# Changing a minibinder against a LysM domain-containing protein

Target, a LysM domain-containing protein from Gammaproteobacteria (possibly one domain of it): MQNSNTSQQKISHIVKSGDTLWDIARKYKISTKQLAKWNGMAPGDMLHPGKTLVVWQESGVTSGVTKKLTYTVRNGDSLSLIASKFNVKVSDIGKWNSLNTKRYLQPGQKLKLYVDVTRLNASS

Starting binder, a 65-residue minibinder: SLSPLARILIEEMGDPNAEKAYRRARRLMREEGMSEKYVADIMIAEYDLEDDEVELMIAVIKAEQ

Backbone model:
């Protein structure tokens, strides 16, 4: 077997009852579609307990997922309210959008936000 | 009907079926009590979403009341 990536590690994962491709992909920090492809499967294919899946995992994978969002400002919004909603800092919103944090937001104004989806407030 | 977070999510995805996917995921999680790992699998298989889009979608649904 020729290894096309020098930083990858081959892992054999034995499917357990209750596993999904998504679940396994999250465990190894890989793409669900990529996992399916490596194993000759499609994402919707049945995953039978006892089947062995090949997983290629890159060294140095980290937790945390940051996503870029475009937020449209609404009546009554403030930078602090938006920051709290997305668990980011007001100063960061200012930097991402070249804003003076003392200025009023305009409804309809679009803001770039970089949100860590693993740190969203679940109690809301 | 859509929360502010849900509107942002749907706008960022840009997929014409993004709202349908979100509404189904929300129903599966809240009304049918389906575990998020199964919901995620459905979103990828049926709506061809990427892992990061599904992670964000689920996070939004969990953050809503």
């Amino acid at each position: 077997m020729q290894n096309s990536n020098t930083s990858q590690q081959k892992i054999s994962h034995i499917v357990k009852s209750g596993d999904t491709l998504w679940d396994i992909a999250r465990k190894y920090k890989i793409s669900t579609k990529q996992l399916a492809k490596w194993n000759g499967m499609a994402p919707g294919d049945m995953l039978h307990p006892g089947k062995t899946l090949v997983v290629w995992q890159e060294s140095g994978v980290t937790s945390g997922v940051t996503k870029k969002l475009t937020y449209t400002v609404r009546n009554g919004d403030s930078l602090s309210l938006i920051a709290s909603k997305f668990n980011v800092k007001v100063s960061d919103i200012g930097k991402w959008n070249s804003l003076n944090t003392k200025r009023y937001l305009q409804p309809g104004q679009k803001l770039k936000l970089y949100v860590d989806v693993t740190r969203l407030n679940a109690s809301s | 009907s859509l929360s502010p977070l849900a509107r942002i999510l749907i706008e960022e995805m840009g997929d014409p079926n993004a709202e349908k996917a979100y509404r189904r995921a929300r129903r599966l999680m809240r009304e049918e009590g389906m575990s998020e790992k199964y919901v995620a699998d459905i979103m990828i298989a049926e709506y061809d979403l990427e892992d990061d889009e599904v992670e964000l979608m689920i996070a939004v649904i969990k953050a809503e009341q």

The starting site lies around the target's W22, which is contacted by A40 and I44 on the binder's helix 3 and by D51, V54 and E55 on helix 4. Helix 3 also meets the target's G18, T20, D23 and P43. The loop between these helices faces the target's K33, and the binder's D51 and E55 form salt bridges with the target's R26.

All structures and outcomes here come from computation, with no affinity measured. Each trial changes the incumbent, the best design so far, and is compared with it.

## Trial 1. I8→N/L56→M

Against the target, the I8→N/L56→M form is predicted to perform better than the incumbent. Neither position 8 on helix 1 nor position 56 on helix 4 holds a steady target contact, before or after. The pose shifts, but the contacts do not explain the gain, and neither change can be credited alone. Both are carried forward.

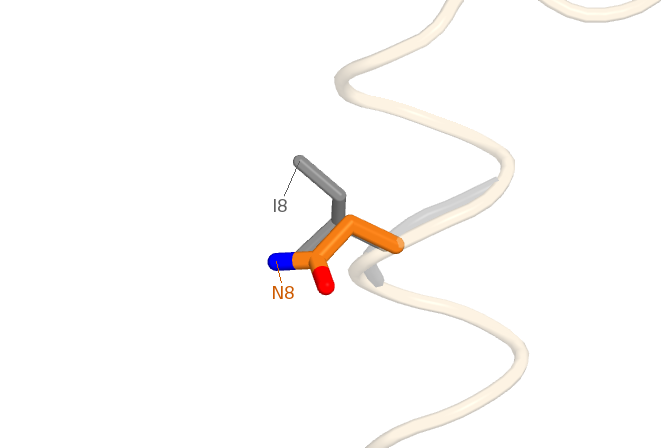
Close-up of I8→N in the scheme used throughout (old side chain gray, new one orange, target residues blue), with no target residue near enough to draw. Throughout, dashed lines are the polar contacts of just the one model drawn; some don't hold up in repeat predictions, and the text doesn't count them.

## Trial 2. D48→Y

The D48→Y variant is predicted to bind the target far worse. In the incumbent, loop residue D48 engages the target's K33 through a salt bridge and a hydrogen bond from its own backbone. With tyrosine, the binder has no reliable placement. Losing the negative charge beside that lysine is a likely cause, and D48 stays.

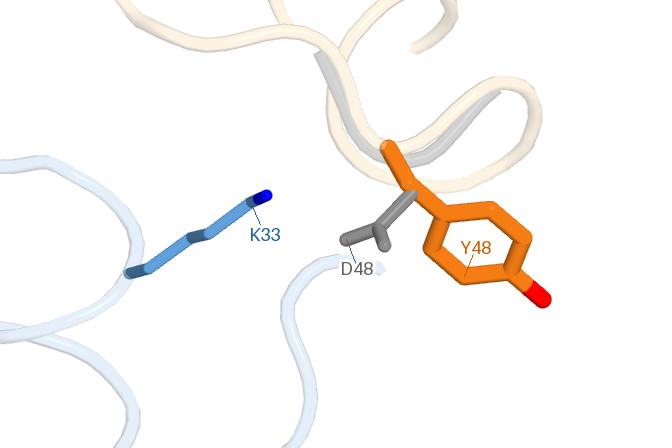
D48→Y shown with the target's K33.

## Trial 3. Y38→E

The computed effect of Y38→E is weaker target engagement than the incumbent's. Y38, on helix 3, rests against the target's T20, while the glutamate variant cannot be positioned with confidence. A broad ring probably covers the threonine better than a flexible, charged side chain can. Y38 is retained.

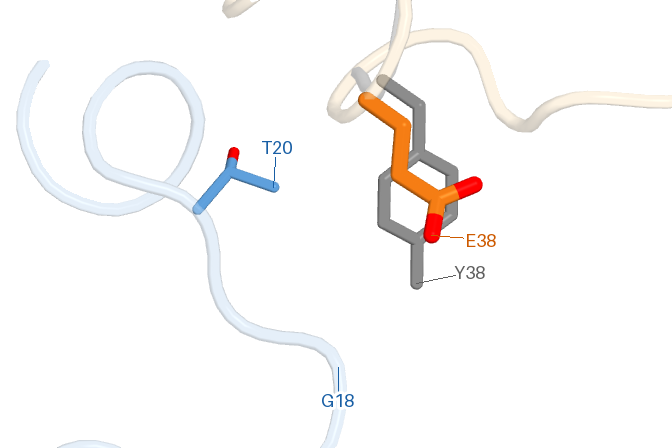
Y38→E beside the target's G18 and T20.

## Trial 4. D48→A

Against the target, the D48→A form is expected to perform far worse than the incumbent. Alanine cannot make the salt bridge to the target's K33, and the pose again becomes uncertain. Since a small and a large neutral residue both fare badly, the missing carboxylate is a better explanation than crowding. The change is dropped.

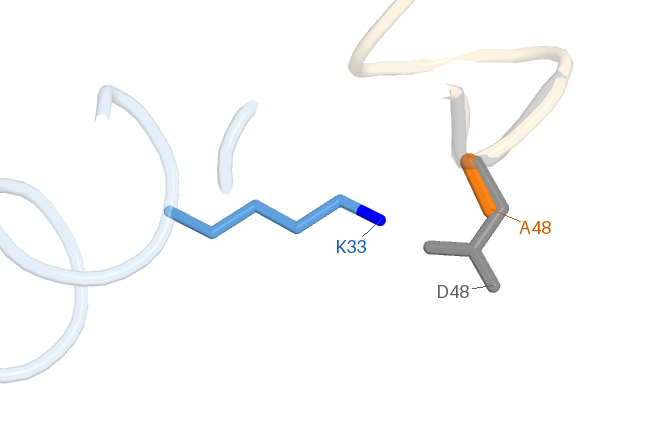
D48→A shown with the target's K33.

## Trial 5. A45→S/L49→N

The A45→S/L49→N variant is modelled as binding the target worse. On helix 3, serine touches the target's P43 as alanine does. In the loop, asparagine preserves the backbone hydrogen bond from position 49 to the target's K33. The pose shifts, but these unchanged contacts leave the loss unexplained, and it cannot be assigned to either change. Neither is kept.

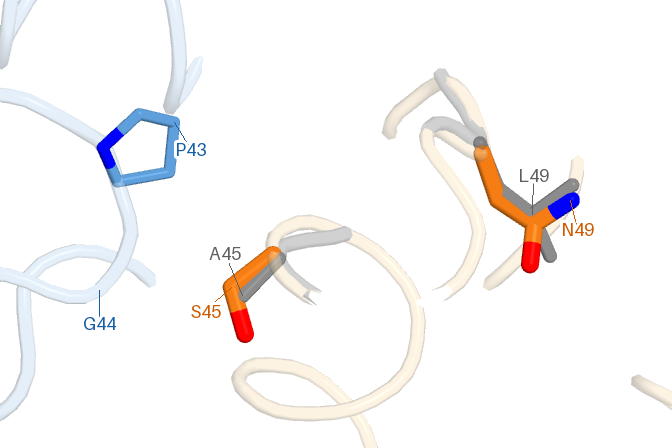
A45→S/L49→N with the target's P43 and G44.

## Trial 6. I44→D

With I44→D, predicted target engagement falls far below the incumbent's. I44 projects from helix 3 into the middle of the site, among the target's W22, T32, K33 and P43. The aspartate variant settles into no dependable pose. It probably loses nonpolar contact and pays to strip water from a carboxylate, a cost the nearby lysine does not appear to offset. I44 stays.

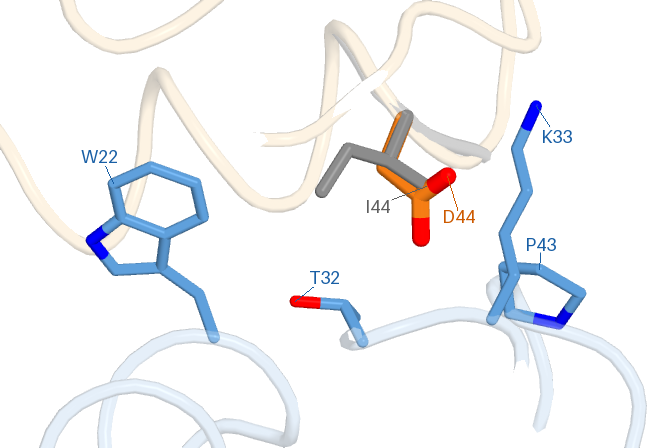
I44→D among the target's W22, T32, K33 and P43.

## Trial 7. E55→K

Against the target, the E55→K form is predicted to perform far worse than the incumbent. E55, on helix 4, lies against the target's W22 and pairs with its R26. With lysine, the binder's position is uncertain. Reversing the charge plausibly turns attraction to the arginine into repulsion. The incumbent stands.

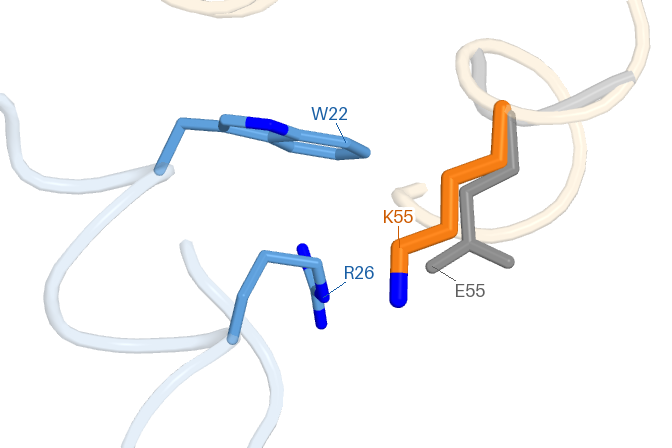
E55→K beside the target's W22 and R26.

## Trial 8. Y38→Q/A40→W

The Y38→Q/A40→W variant is expected to bind the target far worse. In the incumbent, these helix 3 positions meet the target's T20 and W22 respectively, whereas the variant has no trustworthy pose. Glutamine removes the ring from position 38, and tryptophan may be too large for the space alanine occupies. Either or both could be responsible, and both are discarded.

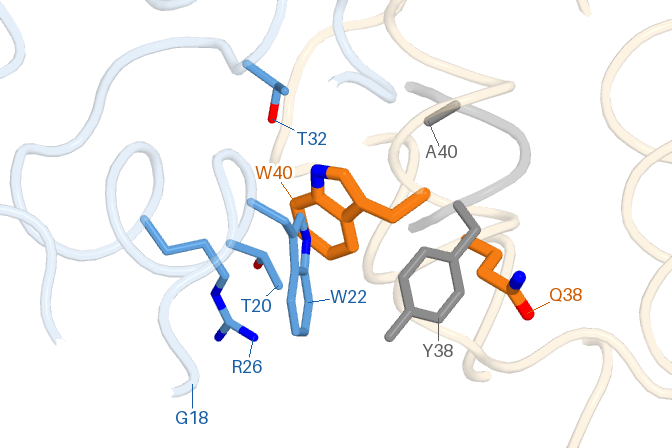
Y38→Q/A40→W with the target's G18, T20, W22, R26 and T32.

## Trial 9. K37→R

K37→R reduces computed target engagement relative to the incumbent. From helix 3, K37 donates a hydrogen bond to the backbone of the target's G18 and forms a salt bridge with its D23. Arginine keeps the charge, yet the binder is no longer placed reliably. Its wide, flat guanidinium group may fit these partners less well than lysine's compact amino group. K37 remains.

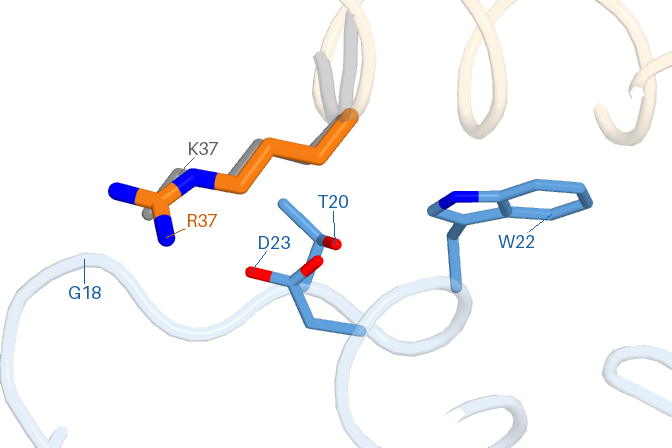
K37→R near the target's G18, T20, W22 and D23.

## Trial 10. D41→M

Against the target, the D41→M form is predicted to perform far better than the incumbent. D41, on helix 3, touches the target's T20 and hydrogen-bonds to the backbone of its W22. Methionine gives up that bond and spreads across the target's T20, L21, W22, T32 and P43. Covering this patch with a nonpolar side chain appears to be worth more than the bond from a partly buried charge. M41 is carried forward.

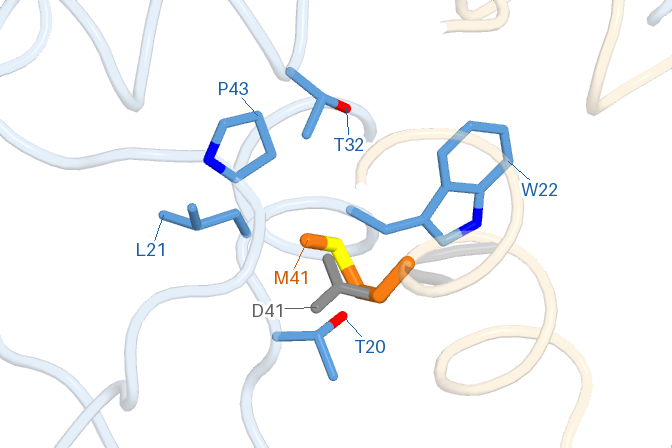
D41→M with the target's T20, L21, W22, T32 and P43.

## Trial 11. K37→M/A45→E

The K37→M/A45→E variant is modelled as binding the target far worse, and its pose is unresolved. Methionine cannot reproduce the polar bonds from K37 to the target's G18 and D23. Further along helix 3, glutamate puts a longer, charged side chain where alanine meets the target's P43. Both are plausible costs that this trial cannot separate. Neither change is kept.

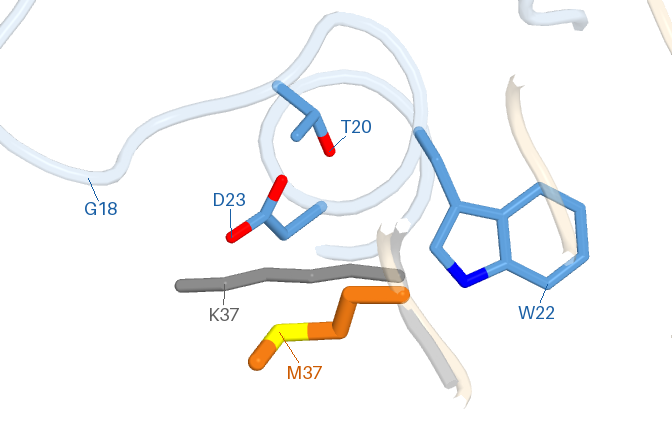
K37→M near the target's G18, T20, W22 and D23.

## Trial 12. E55→F

With E55→F, computed target engagement is comparable to the incumbent's. Phenylalanine loses the salt bridge to the target's R26, stays against its W22 and reaches its L120. The pose shifts, bringing the binder's E64 onto the target's R74. The new contacts may roughly repay the lost bridge, which suggests that lysine's problem in trial 7 goes beyond removing it. E55 stays for now.

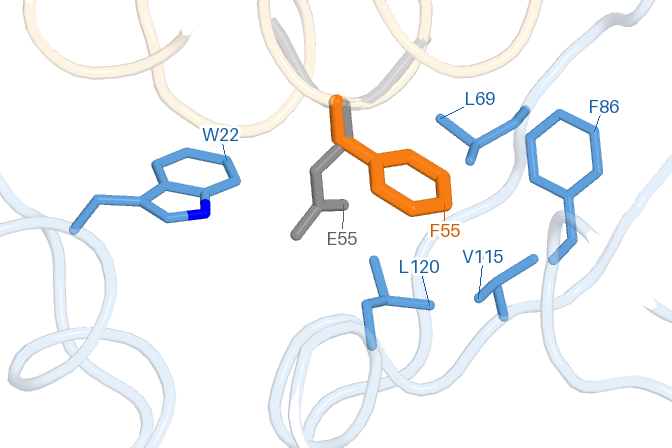
E55→F with the target's W22, L69, F86, V115 and L120.

## Trial 13. E55→L

Against the target, the E55→L form is expected to perform better than the incumbent. Leucine also gives up the bridge to the target's R26, and sits against its W22 and V117. As the pose shifts, helix 1 gains contacts: the binder's P4 meets the target's T72, and its L5 meets the target's L69 and Y71. The binder's M41 loses touch with the target's T32 and P43.

Leucine's smaller nonpolar side chain may let the binder settle against the target's strands better than phenylalanine does. L55 is carried forward.

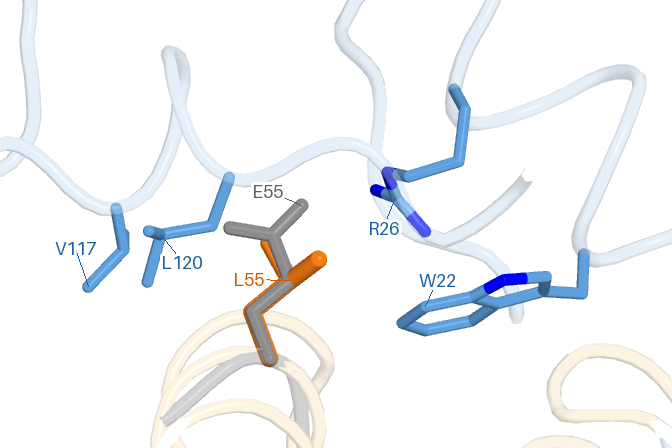
E55→L with the target's W22, R26, V117 and L120.

## Trial 14. D15→R/E46→N/E64→D

The D15→R/E46→N/E64→D variant is predicted to bind the target better. Loop position 15, previously without a steady contact, now brings a positive charge near the target's K33, normally an unfavorable pairing. Position 46 on helix 3 has no lasting contact in either form. On helix 4, shortening E64 to aspartate leaves only a glancing contact with the target's R74. These contacts do not account for the gain, and no change is tested alone. All three are carried forward.

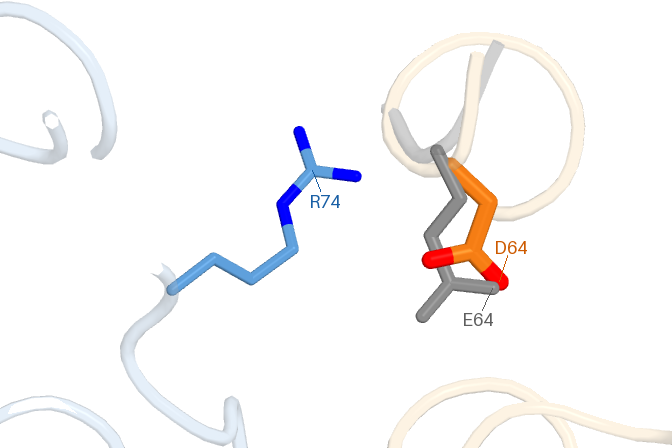
E64→D beside the target's R74.

## Trial 15. E12→V

E12→V lowers predicted target engagement relative to the incumbent. E12, on helix 1, only grazes the target's K68, and valine makes no steady contact. Elsewhere on the helix, P4 leaves the target's T72, L5 leaves its L69, and N8 loses a hydrogen bond to the backbone of its T70. Glutamate may help position this helix through attraction to the lysine, or by favoring helical structure more than valine does. E12 stays.

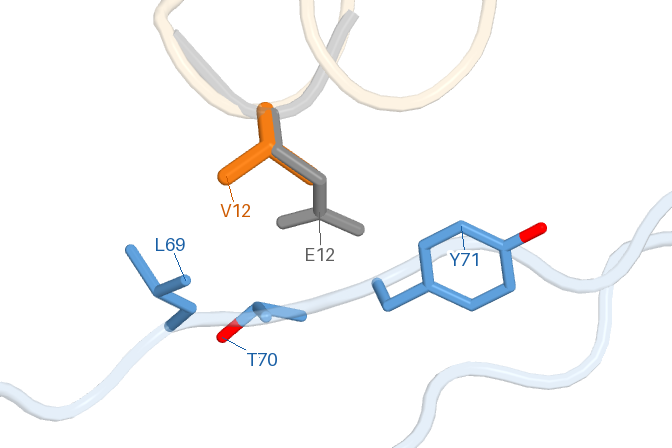
E12→V with the target's L69, T70 and Y71.

## Trial 16. E12→K/L55→F/M56→Y

Against the target, the E12→K/L55→F/M56→Y form is predicted to perform far worse than the incumbent. K12 loses the faint contact with the target's K68. F55 touches the target's V117 and L120 but leaves its W22. Where M56 lies snugly against the target's K67, V115 and V117, tyrosine only brushes K67, L69 and V115.

The binder's M41 regains the target's T32 and P43, but helix 1 loses contacts with the target's T70, Y71 and T72. Bulkier residues on helix 4 may hold the binder off the strands, though the charge reversal could also contribute. None of the changes is kept.

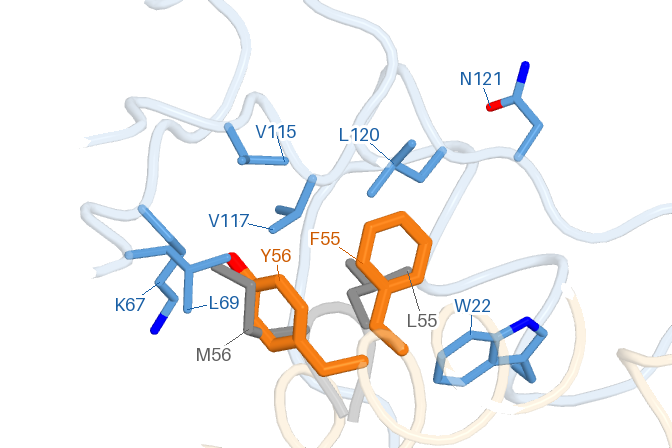
L55→F/M56→Y with the target's W22, K67, L69, V115, V117 and L120.

## Trial 17. M41→L

The M41→L variant is expected to bind the target about as well. Methionine here contacts the target's T20, L21, W22 and G44, while leucine keeps only T20 and W22. This suggests that nonpolar cover of those residues matters more than methionine's extra reach. The incumbent keeps M41.

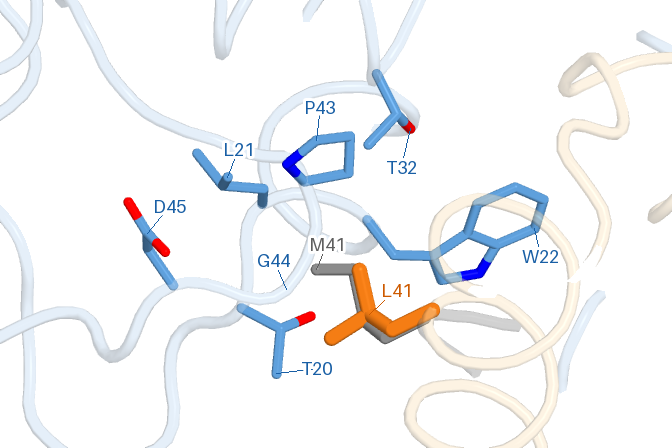
M41→L with the target's T20, L21, W22, T32, P43 and G44.

## The best design

The overall best is the design from trial 14: SLSPLARNLIEEMGRPNAEKAYRRARRLMREEGMSEKYVAMIMIANYDLEDDEVLMMIAVIKADQ

It carries I8→N/D15→R/D41→M/E46→N/E55→L/L56→M/E64→D. It is predicted to bind far better than the starting binder, and its interface is modelled with confidence.

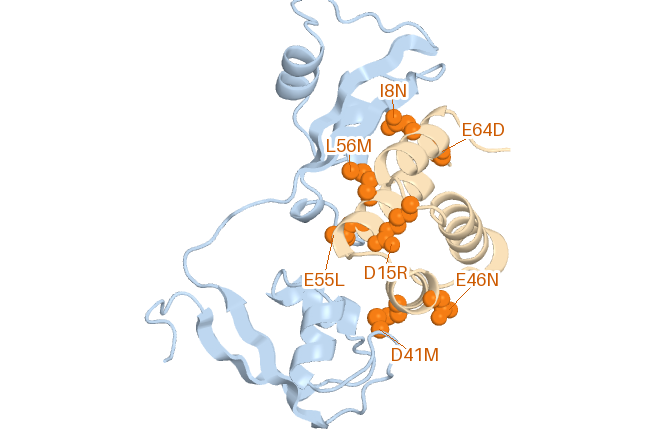
The whole final complex, with the target pale blue, the binder pale orange and side chains that differ from the start as orange spheres.

## What this target wants from a binder

The predictions favor nonpolar side chains around the target's W22: isoleucine at binder position 44, methionine or leucine at 41, and leucine at 55. Around this core, they favor aspartate at 48 for the target's K33, lysine at 37 for its G18 and D23, and tyrosine at 38 for its T20. The binder's E50 and D51 also form salt bridges, with the target's K33 and R26 respectively, though neither is tested.

The best model also covers an adjoining surface. The binder's P4, L5 and N8 follow the target's strand from L69 to T72, apparently helped by E12. On helix 4, D52 pairs with the target's K67, while M56, A59, V60 and A63 meet a largely nonpolar patch including the target's L69, F86, V115, V117 and L120. The individual contributions of these contacts are unresolved.

The predictions disfavor aspartate at binder positions 41 and 44, neutral replacements at 48, lysine at 55, arginine at 37, glutamate at 38 and valine at 12. Large aromatics at 40 and 56 also warrant caution, although each is tried only alongside other changes.